# Editing a nanobody against the bacterial ATP synthase epsilon chain

Target, the bacterial ATP synthase epsilon chain: MAETFPFRLIAPTGIAYEGPVEEVIAVGALGEFGVLANHINYITSILPCVVTLRLGDGSVTEYLVTGGLAEVKDGAMTMLADEAMPVTAVDPIAAAPEVQAADAKLSQMSFYDPGYAEAEQALRLARTRAEITHLRRALH

Starting nanobody, numbered sequentially along its chain: EVQLVESGGGLVQPGRSLTLSCAASGFLSSDSLAGWYRQAPGKQRELVAAIGGGATNYADSVKGRFTISRDNAKNSIYLQMNSLRPEDTALYYCAAFDLDLDEQYWGQGTQVTVSS

Computed backbone of the complex, before any changes:
Amino acid sequence: MAETFPFRLIAPTGIAYEGPVEEVIAVGALGEFGVLANHINYITSILPCVVTLRLGDGSVTEYLVTGGLAEVKDGAMTMLADEAMPVTAVDPIAAAPEVQAADAKLSQMSFYDPGYAEAEQALRLARTRAEITHLRRALH
Amino acid sequence: EVQLVESGGGLVQPGRSLTLSCAASGFLSSDSLAGWYRQAPGKQRELVAAIGGGATNYADSVKGRFTISRDNAKNSIYLQMNSLRPEDTALYYCAAFDLDLDEQYWGQGTQVTVSS
């Protein structure tokens, strides 16, 4: 019997999720973290990752988030995402070629080239998508 | 009641700088989550920079060029935009999110145009 807290996931196009959750798991600047009810106040940037929501009925909802900022304040949590989509919308067949293409593009760039930061984040995102599909297959 | 008013937009040449300001009229918590969004013609709105309680986040396309800051004494949020590029051309919006009241506040936007 776990307590719930208010959570909002806000994409630039609108609210991707709003409602009570038992737990939010995400990856921030200092590593993976989890938020439960009555969590201390906390704020962090969000790296490309799968944000996992454990709901009050025990079900799990997962979103691919490309970056953003998350804040926990007085037991409520808001995440401002650069982009968010349900993990079920990720194409497992397209993920591996995306990693290869993104890695090839970045490896041909100098750190000082315009667009290096964008290429680096594209690679991180592609790797996140590939990990979703790989992990699910590995677990059988 | 909080109202957000953006200013500082305009037409500038590539490589130049602009500072956007977002003034809040009314009470806004000093650690409220706030950000700058932009929307270019024909594109989806995107989060450019966010700030809250001392932490910041930036879109990859602006990292190293843009800086978000907050002046709580003036109840204002700023976006310093350096090394502007034509692809930064957009309508820029300020937004604030009051977690205690579950409220969202948006400005009307200020146009930034980067062109020769």
């Amino acid at each position: 019997m776990a307590e719930t807290f208010p959570f909002r996931l806000i994409a630039p196009t609108g609210i991707a999720y709003e409602g009570p959750v038992e737990e939010v798991i995400a990856v921030g600047a200092l590593g993976e973290f989890g938020v439960l009810a009555n969590h201390i106040n906390y704020i962090t940037s969000i790296l490309p990752c799968v944000v996992t929501l454990r709901l009050g009925d025990g079900s799990v909802t997962e979103y691919l988030v490309t970056g953003g900022l998350a804040e926990v304040k007085d037991g409520a949590m808001t995440m401002l995402a650069d982009e968010a989509m349900p993990v079920t919308a990720v194409d497992p067949i397209a993920a591996a070629p995306e990693v290869q293409a993104a890695d090839a593009k970045l490896s041909q760039m100098s750190f000082y080239d315009p667009g290096y930061a964008e290429a680096e984040q594209a690679l991180r995102l592609a790797r996140t998508r590939a990990e979703i599909t790989h992990l699910r297959r590995a677990l059988h | 009641e909080v109202q957000l008013v953006e200013s500082g937009g305009g037409l500038v040449q590539p490589g130049r700088s602009l500072t956007l300001s977002c003034a809040a009229s009314g009470f806004l918590s000093s650690d409220s989550l706030a950000g700058w969004y932009r929307q270019a013609p024909g594109k989806q709105r995107e989060l450019v920079a966010a700030i809250g309680g001392g932490a910041t986040n930036y879109a990859d396309s602006v990292k190293g060029r843009f800086t978000i800051s907050r002046d709580n004494a003036k109840n204002s949020i700023y976006l310093q935009m350096n090394s502007l590029r034509p692809e930064d051309t957009a309508l820029y919006y300020c937004a604030a999110f009051d977690l205690d009241l579950d409220e969202q506040y948006w400005g009307q936007g200020t146009q930034v145009t980067v062109s020769s």

All structures and binding changes here come from computer prediction, and none is measured in the lab.

## CDR3 and the target's Arg8

Round 1. The binder's Asp102, in CDR3, forms a salt bridge with target Arg8 and lies near the like-charged Glu18. Which bin does p.Asp102Gly belong in: stronger binder, weaker binder, or no change?

Prediction: Weaker binder, so the starting design remains the parent sequence. The variant cannot be placed reliably on the target. Glycine removes the charge and loosens the backbone, which probably costs more than any relief from target Glu18 repays.

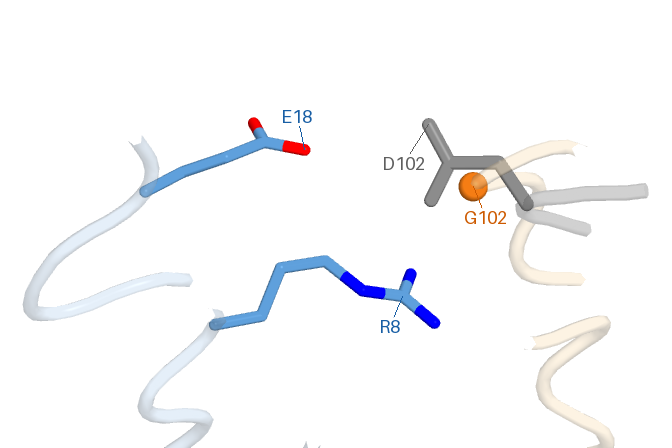
The site of p.Asp102Gly, with the old side chain in gray, the new residue in orange, and target Arg8 and Glu18 in blue. Throughout, dashed lines are the polar contacts of just the one model drawn; the text follows the consensus of the predictions, so the two can differ.

## CDR1 and CDR2 around the target's Leu69

Round 2. In CDR1, the binder's Leu33 rests against the target's strand residues Leu69, Glu71, Thr78 and Leu80. Is the p.Leu33Ser variant predicted to bind more strongly?

Prediction: No, it appears to bind more weakly, and its position on the target is uncertain. A small, polar serine probably cannot cover the largely nonpolar patch that leucine occupies.

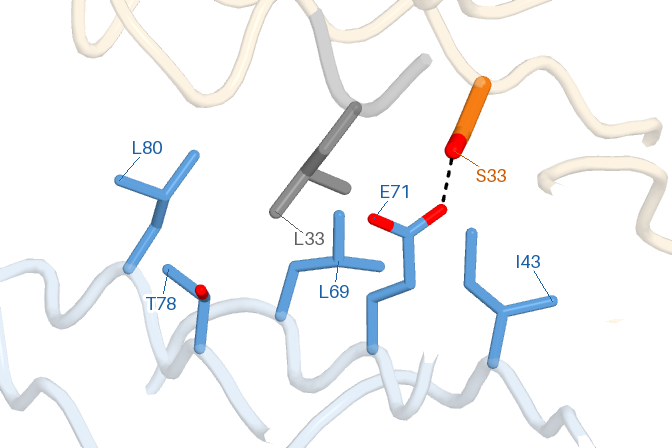
The p.Leu33Ser edit beside target Ile43, Leu69, Glu71, Thr78 and Leu80.

Round 3. The binder's Ala55, in CDR2, sits against target Ile43. Does p.Ala55Arg cost us anything in binding?

Prediction: Yes, binding is expected to weaken. No dependable complex emerges, but a long, charged arginine seems a poor match for a place where a methyl group meets a hydrophobic side chain.

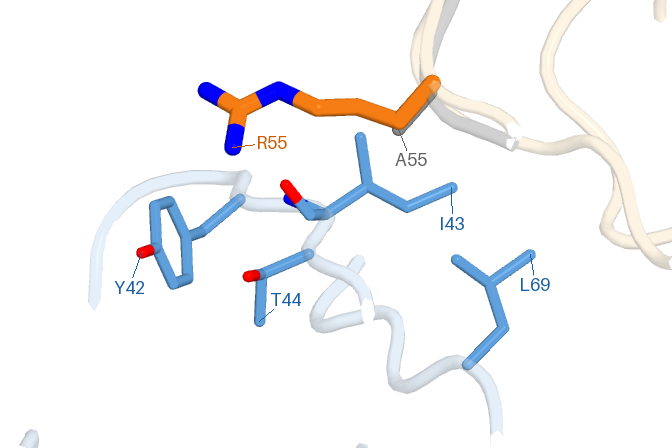
The p.Ala55Arg variant laid onto the parent's pose, with target Tyr42, Ile43, Thr44 and Leu69.

Round 4. The binder's Asn57, also in CDR2, lies against target Gly68 and Leu69. Suppose someone swaps in p.Asn57Val. Would that be an upgrade for binding?

Prediction: No, a modelled downgrade, with no trustworthy placement. Valine branches close to the backbone and its side chain cannot form hydrogen bonds, so it may fit this stretch of strand poorly.

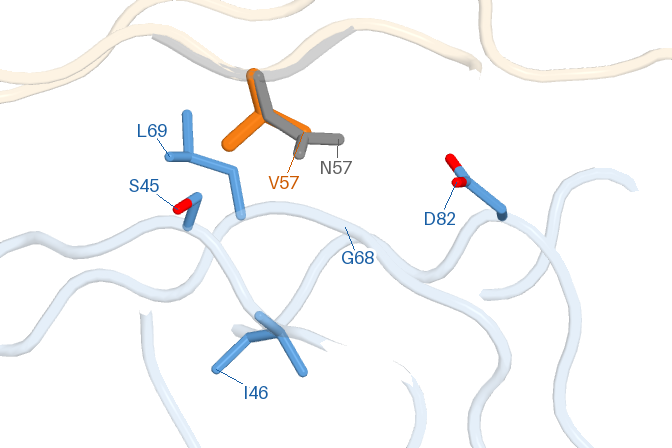
The p.Asn57Val variant overlaid on the parent's pose, near target Ser45, Gly68, Leu69 and Asp82.

Round 5. Back in CDR1, the binder's Leu33 contacts target Leu69, Glu71, Thr78 and Leu80. How does p.Leu33Phe fare compared with the parent sequence?

Prediction: It fares worse, and its contacts cannot be assigned. Phenylalanine is hydrophobic but larger and flatter than leucine. Together with the serine result, this suggests that shape matters here as well as greasiness.

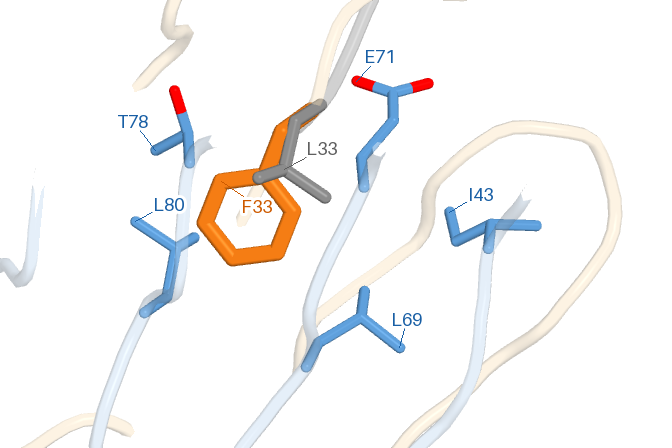
The p.Leu33Phe variant superimposed on the parent's pose, with target Leu69, Glu71, Thr78 and Leu80.

## Along CDR3 and CDR2

Round 6. The binder's Leu101 lies between Asp100 and Asp102 in CDR3 and has no lasting contact with the target. Is p.Leu101Asp likely to be harmful to binding?

Prediction: No, likely beneficial, with a large computed gain, and the edit joins the parent sequence. Asp101 has no regular target partner either. Nearby, however, binder Leu99 now meets target Ala76, and binder Asp102 gains a backbone hydrogen bond with target Arg8. The benefit looks indirect: aspartate may favor a loop shape that presents its neighbors better.

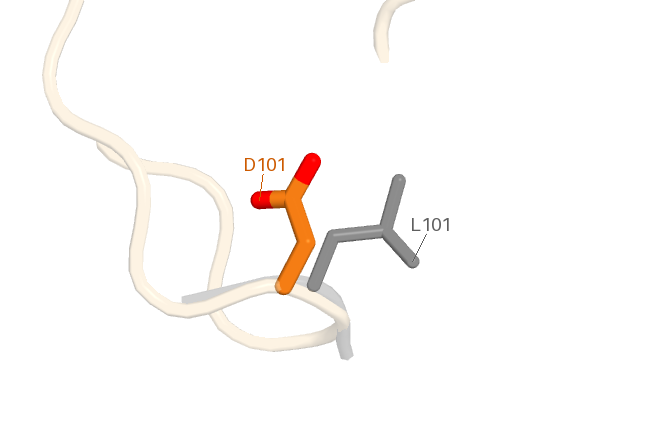
The p.Leu101Asp edit, with no target residue near enough to draw.

Round 7. The binder's Ala50, in CDR2, touches target Leu69. Where would you sort p.Ala50Ile: stronger binder, weaker binder, or no change?

Prediction: A much weaker binder is expected, compared with the new parent sequence. The bound arrangement is unresolved, but a branched isoleucine plausibly crowds a space suited to alanine.

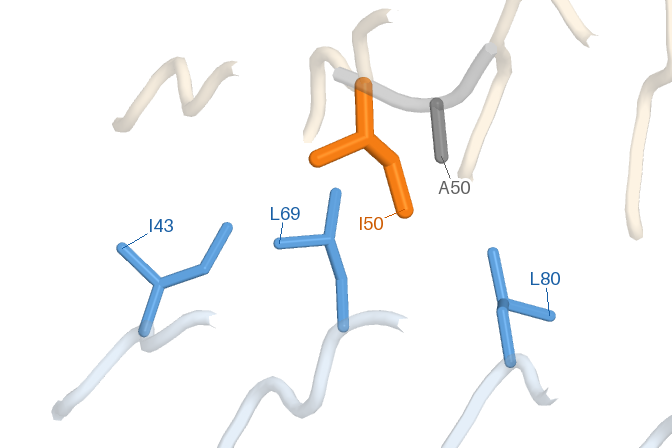
The p.Ala50Ile edit next to target Ile43, Leu69 and Leu80.

Round 8. In CDR3, the binder's Gln104 only grazes target Arg8, Ile10 and Ile15. Is the p.Gln104Leu variant predicted to bind more strongly?

Prediction: No, it appears to bind far more weakly and finds no convincing position. Two nearby target isoleucines might seem to invite a leucine, and glutamine's faint contacts do not explain so large a loss.

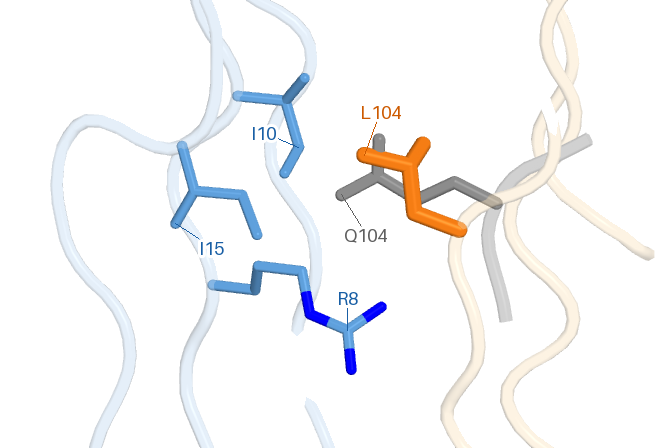
The p.Gln104Leu edit with target Arg8, Ile10 and Ile15.

## CDR1 and the strands around the target's Glu71

Round 9. The binder's Ser32, in CDR1, brushes target Glu71. Does p.Ser32Arg cost us anything in binding?

Prediction: No cost; modelled binding holds, though without a gain the edit is not kept. Arg32 forms no stable pairing with target Glu71 or any other target residue, and binder Asp100 loses its salt bridge with target Lys73. Placing opposite charges near each other does not guarantee that they pair.

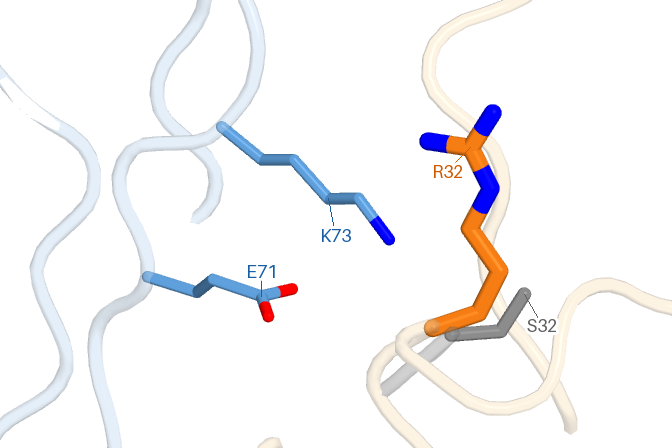
The p.Ser32Arg edit near target Glu71 and Lys73.

Round 10. The binder's Leu33 touches the acidic target Glu71 as well as Leu69, Thr78 and Leu80. Suppose someone swaps in p.Leu33Lys. Would that be an upgrade?

Prediction: No, a large computed downgrade, leaving no reliable complex. Any attraction to target Glu71 is probably outweighed by the cost of putting a charge against the target's two leucines.

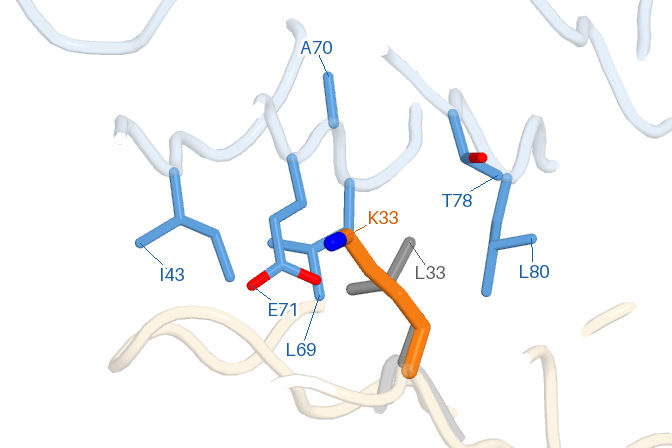
The p.Leu33Lys variant laid onto the parent's pose, among target Leu69, Ala70, Glu71, Thr78 and Leu80.

Round 11. The parent sequence still has Leu33 against target Leu69, Glu71, Thr78 and Leu80. How does p.Leu33Ala fare by comparison?

Prediction: It fares far worse, and its placement is unclear. Alanine is nonpolar but presumably too short to span the patch. Smaller, larger and charged replacements all lose, which points to a close fit for leucine.

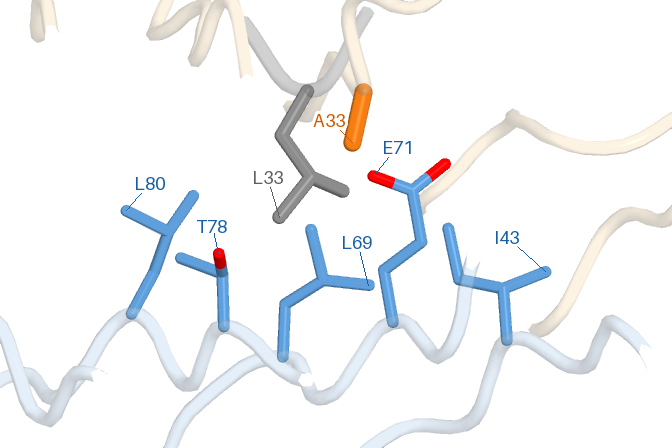
The p.Leu33Ala edit facing target Ile43, Leu69, Glu71, Thr78 and Leu80.

## CDR2 and the target's Asp82

Round 12. The binder's Tyr58, in CDR2, makes only glancing contact with target Asp82. Is p.Tyr58Trp likely to be harmful to binding?

Prediction: Yes, it is expected to be very harmful, and no credible bound arrangement results. The light original contact does not account for this, though the larger ring might disturb neighboring binder residues.

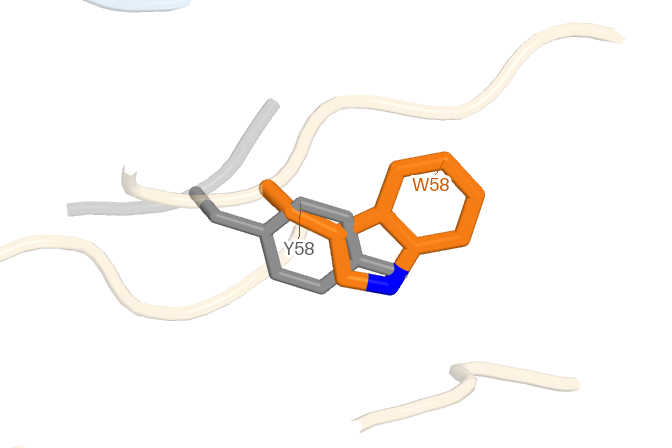
The p.Tyr58Trp edit, with no target residue close enough to be shown.

Round 13. In the current parent sequence, Asn57 lies against target Gly68 and Leu69 and also forms a hydrogen bond with target Asp82. Which bin fits p.Asn57Tyr: stronger binder, weaker binder, or no change?

Prediction: Stronger binder, and the edit is carried forward alongside p.Leu101Asp. Tyr57 rests on target Gly67, Gly68 and Asp82, and keeps a hydrogen bond to Asp82. Glycines leave the backbone exposed, and a flat ring probably covers it better than asparagine or valine can. The gain comes even though binder Leu47 parts from target Leu80, and binder Leu99 from target Ala76.

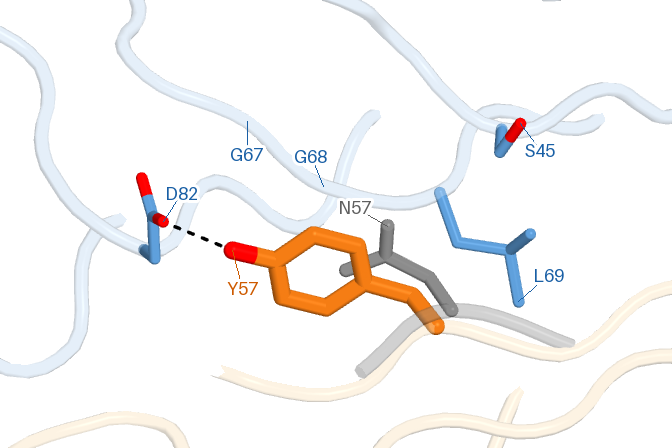
The p.Asn57Tyr edit with target Ser45, Gly67, Gly68, Leu69 and Asp82.

## CDR3 across the target's strands

Round 14. The binder's Leu99, in CDR3, now leans on target Glu71, Lys73, Met77 and Thr78. Is the p.Leu99Ser variant predicted to bind more strongly?

Prediction: No, it appears comparable, and Leu99 stays. Ser99 only skims target Arg8, Glu71 and Lys73, while binder Asp31 is no longer close to the like-charged target Glu71. Reduced repulsion may offset the lost packing, or that packing may simply contribute little.

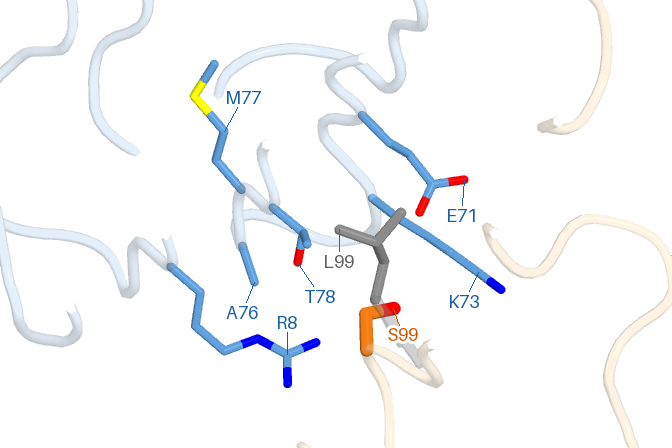
The p.Leu99Ser edit near target Arg8, Glu71, Lys73, Met77 and Thr78.

Round 15. Also in CDR3, the binder's Phe97 presses against target Ile10 and Leu80. Does p.Phe97Trp cost us anything in binding?

Prediction: Yes, computed binding drops. Trp97 reaches the same two residues, but binder Asp102 loses its backbone hydrogen bond with target Arg8. The bulkier ring may shift the loop, so that the cost appears several residues away.

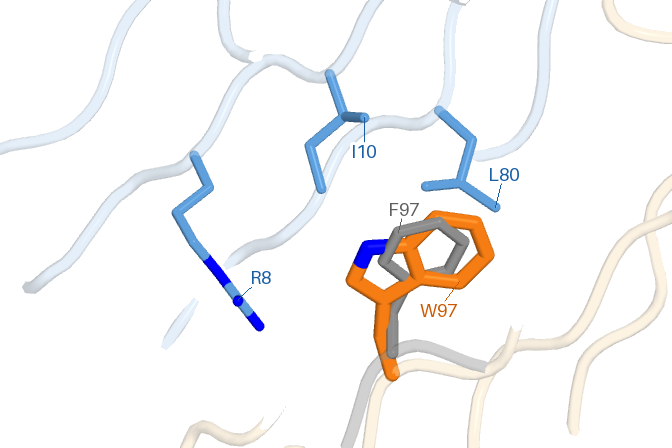
The p.Phe97Trp edit beside target Arg8, Ile10 and Leu80.

## CDR2 along the target's Gly67 to Leu69

Round 16. The binder's Gly52, in CDR2, is just within reach of target Ile43 and Leu69. Suppose someone swaps in p.Gly52Leu. Would that be an upgrade for binding?

Prediction: No, a steep modelled downgrade, with no well-defined complex. Despite the hydrophobic neighbors, there may be no room for leucine, or the loop may need a backbone shape that glycine adopts more easily.

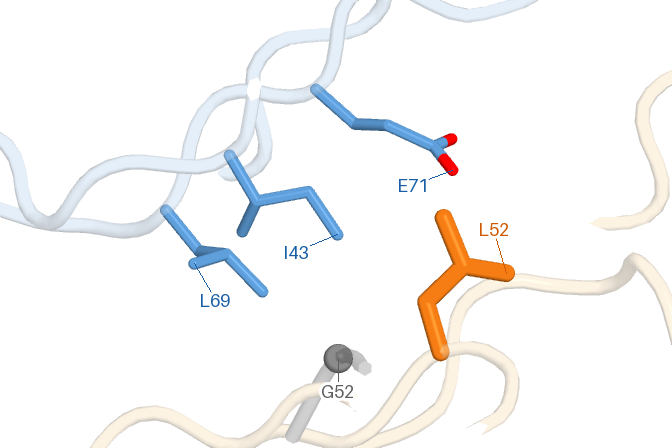
The p.Gly52Leu edit with target Ile43, Leu69 and Glu71.

Round 17. The binder's Tyr57 covers target Gly67, Gly68 and Asp82, with a hydrogen bond to Asp82. Briefly, how does p.Tyr57Phe fare compared with the parent sequence?

Prediction: It fares about equally, and Tyr57 is retained. Phe57 touches the same residues without the hydrogen bond. Because this edit removes only the hydroxyl group, it suggests that the ring supplies most of the benefit at this position.

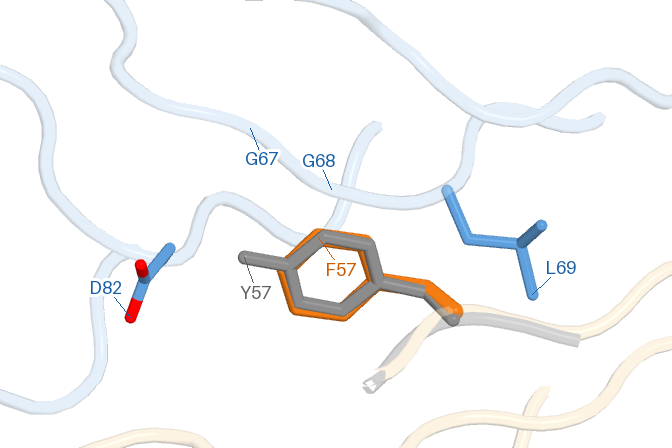
The p.Tyr57Phe edit against target Gly67, Gly68, Leu69 and Asp82.

## The whole interface

The best design carries p.Asn57Tyr + p.Leu101Asp. It is predicted to bind far better than the starting nanobody, with moderate confidence in the modelled interface.

Final nanobody: EVQLVESGGGLVQPGRSLTLSCAASGFLSSDSLAGWYRQAPGKQRELVAAIGGGATYYADSVKGRFTISRDNAKNSIYLQMNSLRPEDTALYYCAAFDLDDDEQYWGQGTQVTVSS

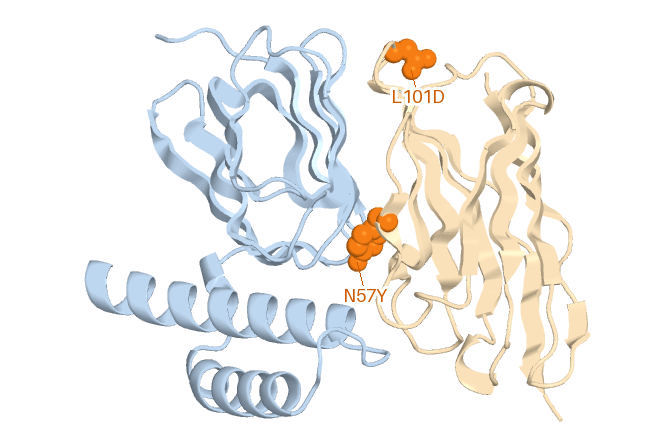
The whole final complex, with the target in pale blue, the binder in pale orange, and the side chains changed by p.Asn57Tyr + p.Leu101Asp as orange spheres.

The predictions favor a binder with closely fitted nonpolar side chains over the target's strands. That means leucine at binder position 33 against target Leu69 and Leu80, and phenylalanine at 97 against target Ile10 and Leu80. Binder position 57 does best with an aromatic ring, tyrosine or phenylalanine, over target Gly67 and Gly68. Where CDR2 approaches target Ile43 and Leu69, the small Ala50, Gly52 and Ala55 are preferred to the bulkier replacements tried.

Around this core, the predictions favor an acidic CDR3, with binder Asp102 paired with target Arg8 and Asp101 apparently helping indirectly. Binder Asp31 and Asp100 form salt bridges with target Lys73, and framework residues Tyr37, Gln44 and Arg45 meet the target loop at Pro12 and Thr13, although no edit tests these positions. Binder positions 32 and 99 each tolerate the one replacement tried.

The predictions argue against resizing or charging the binder's Leu33, adding bulk at 50, 52 or 55, putting valine at 57, enlarging Phe97, or stripping the side chain from Asp102. They also favor keeping the binder's Tyr58 and Gln104, where light contact with the target does not mean that a residue is free to change.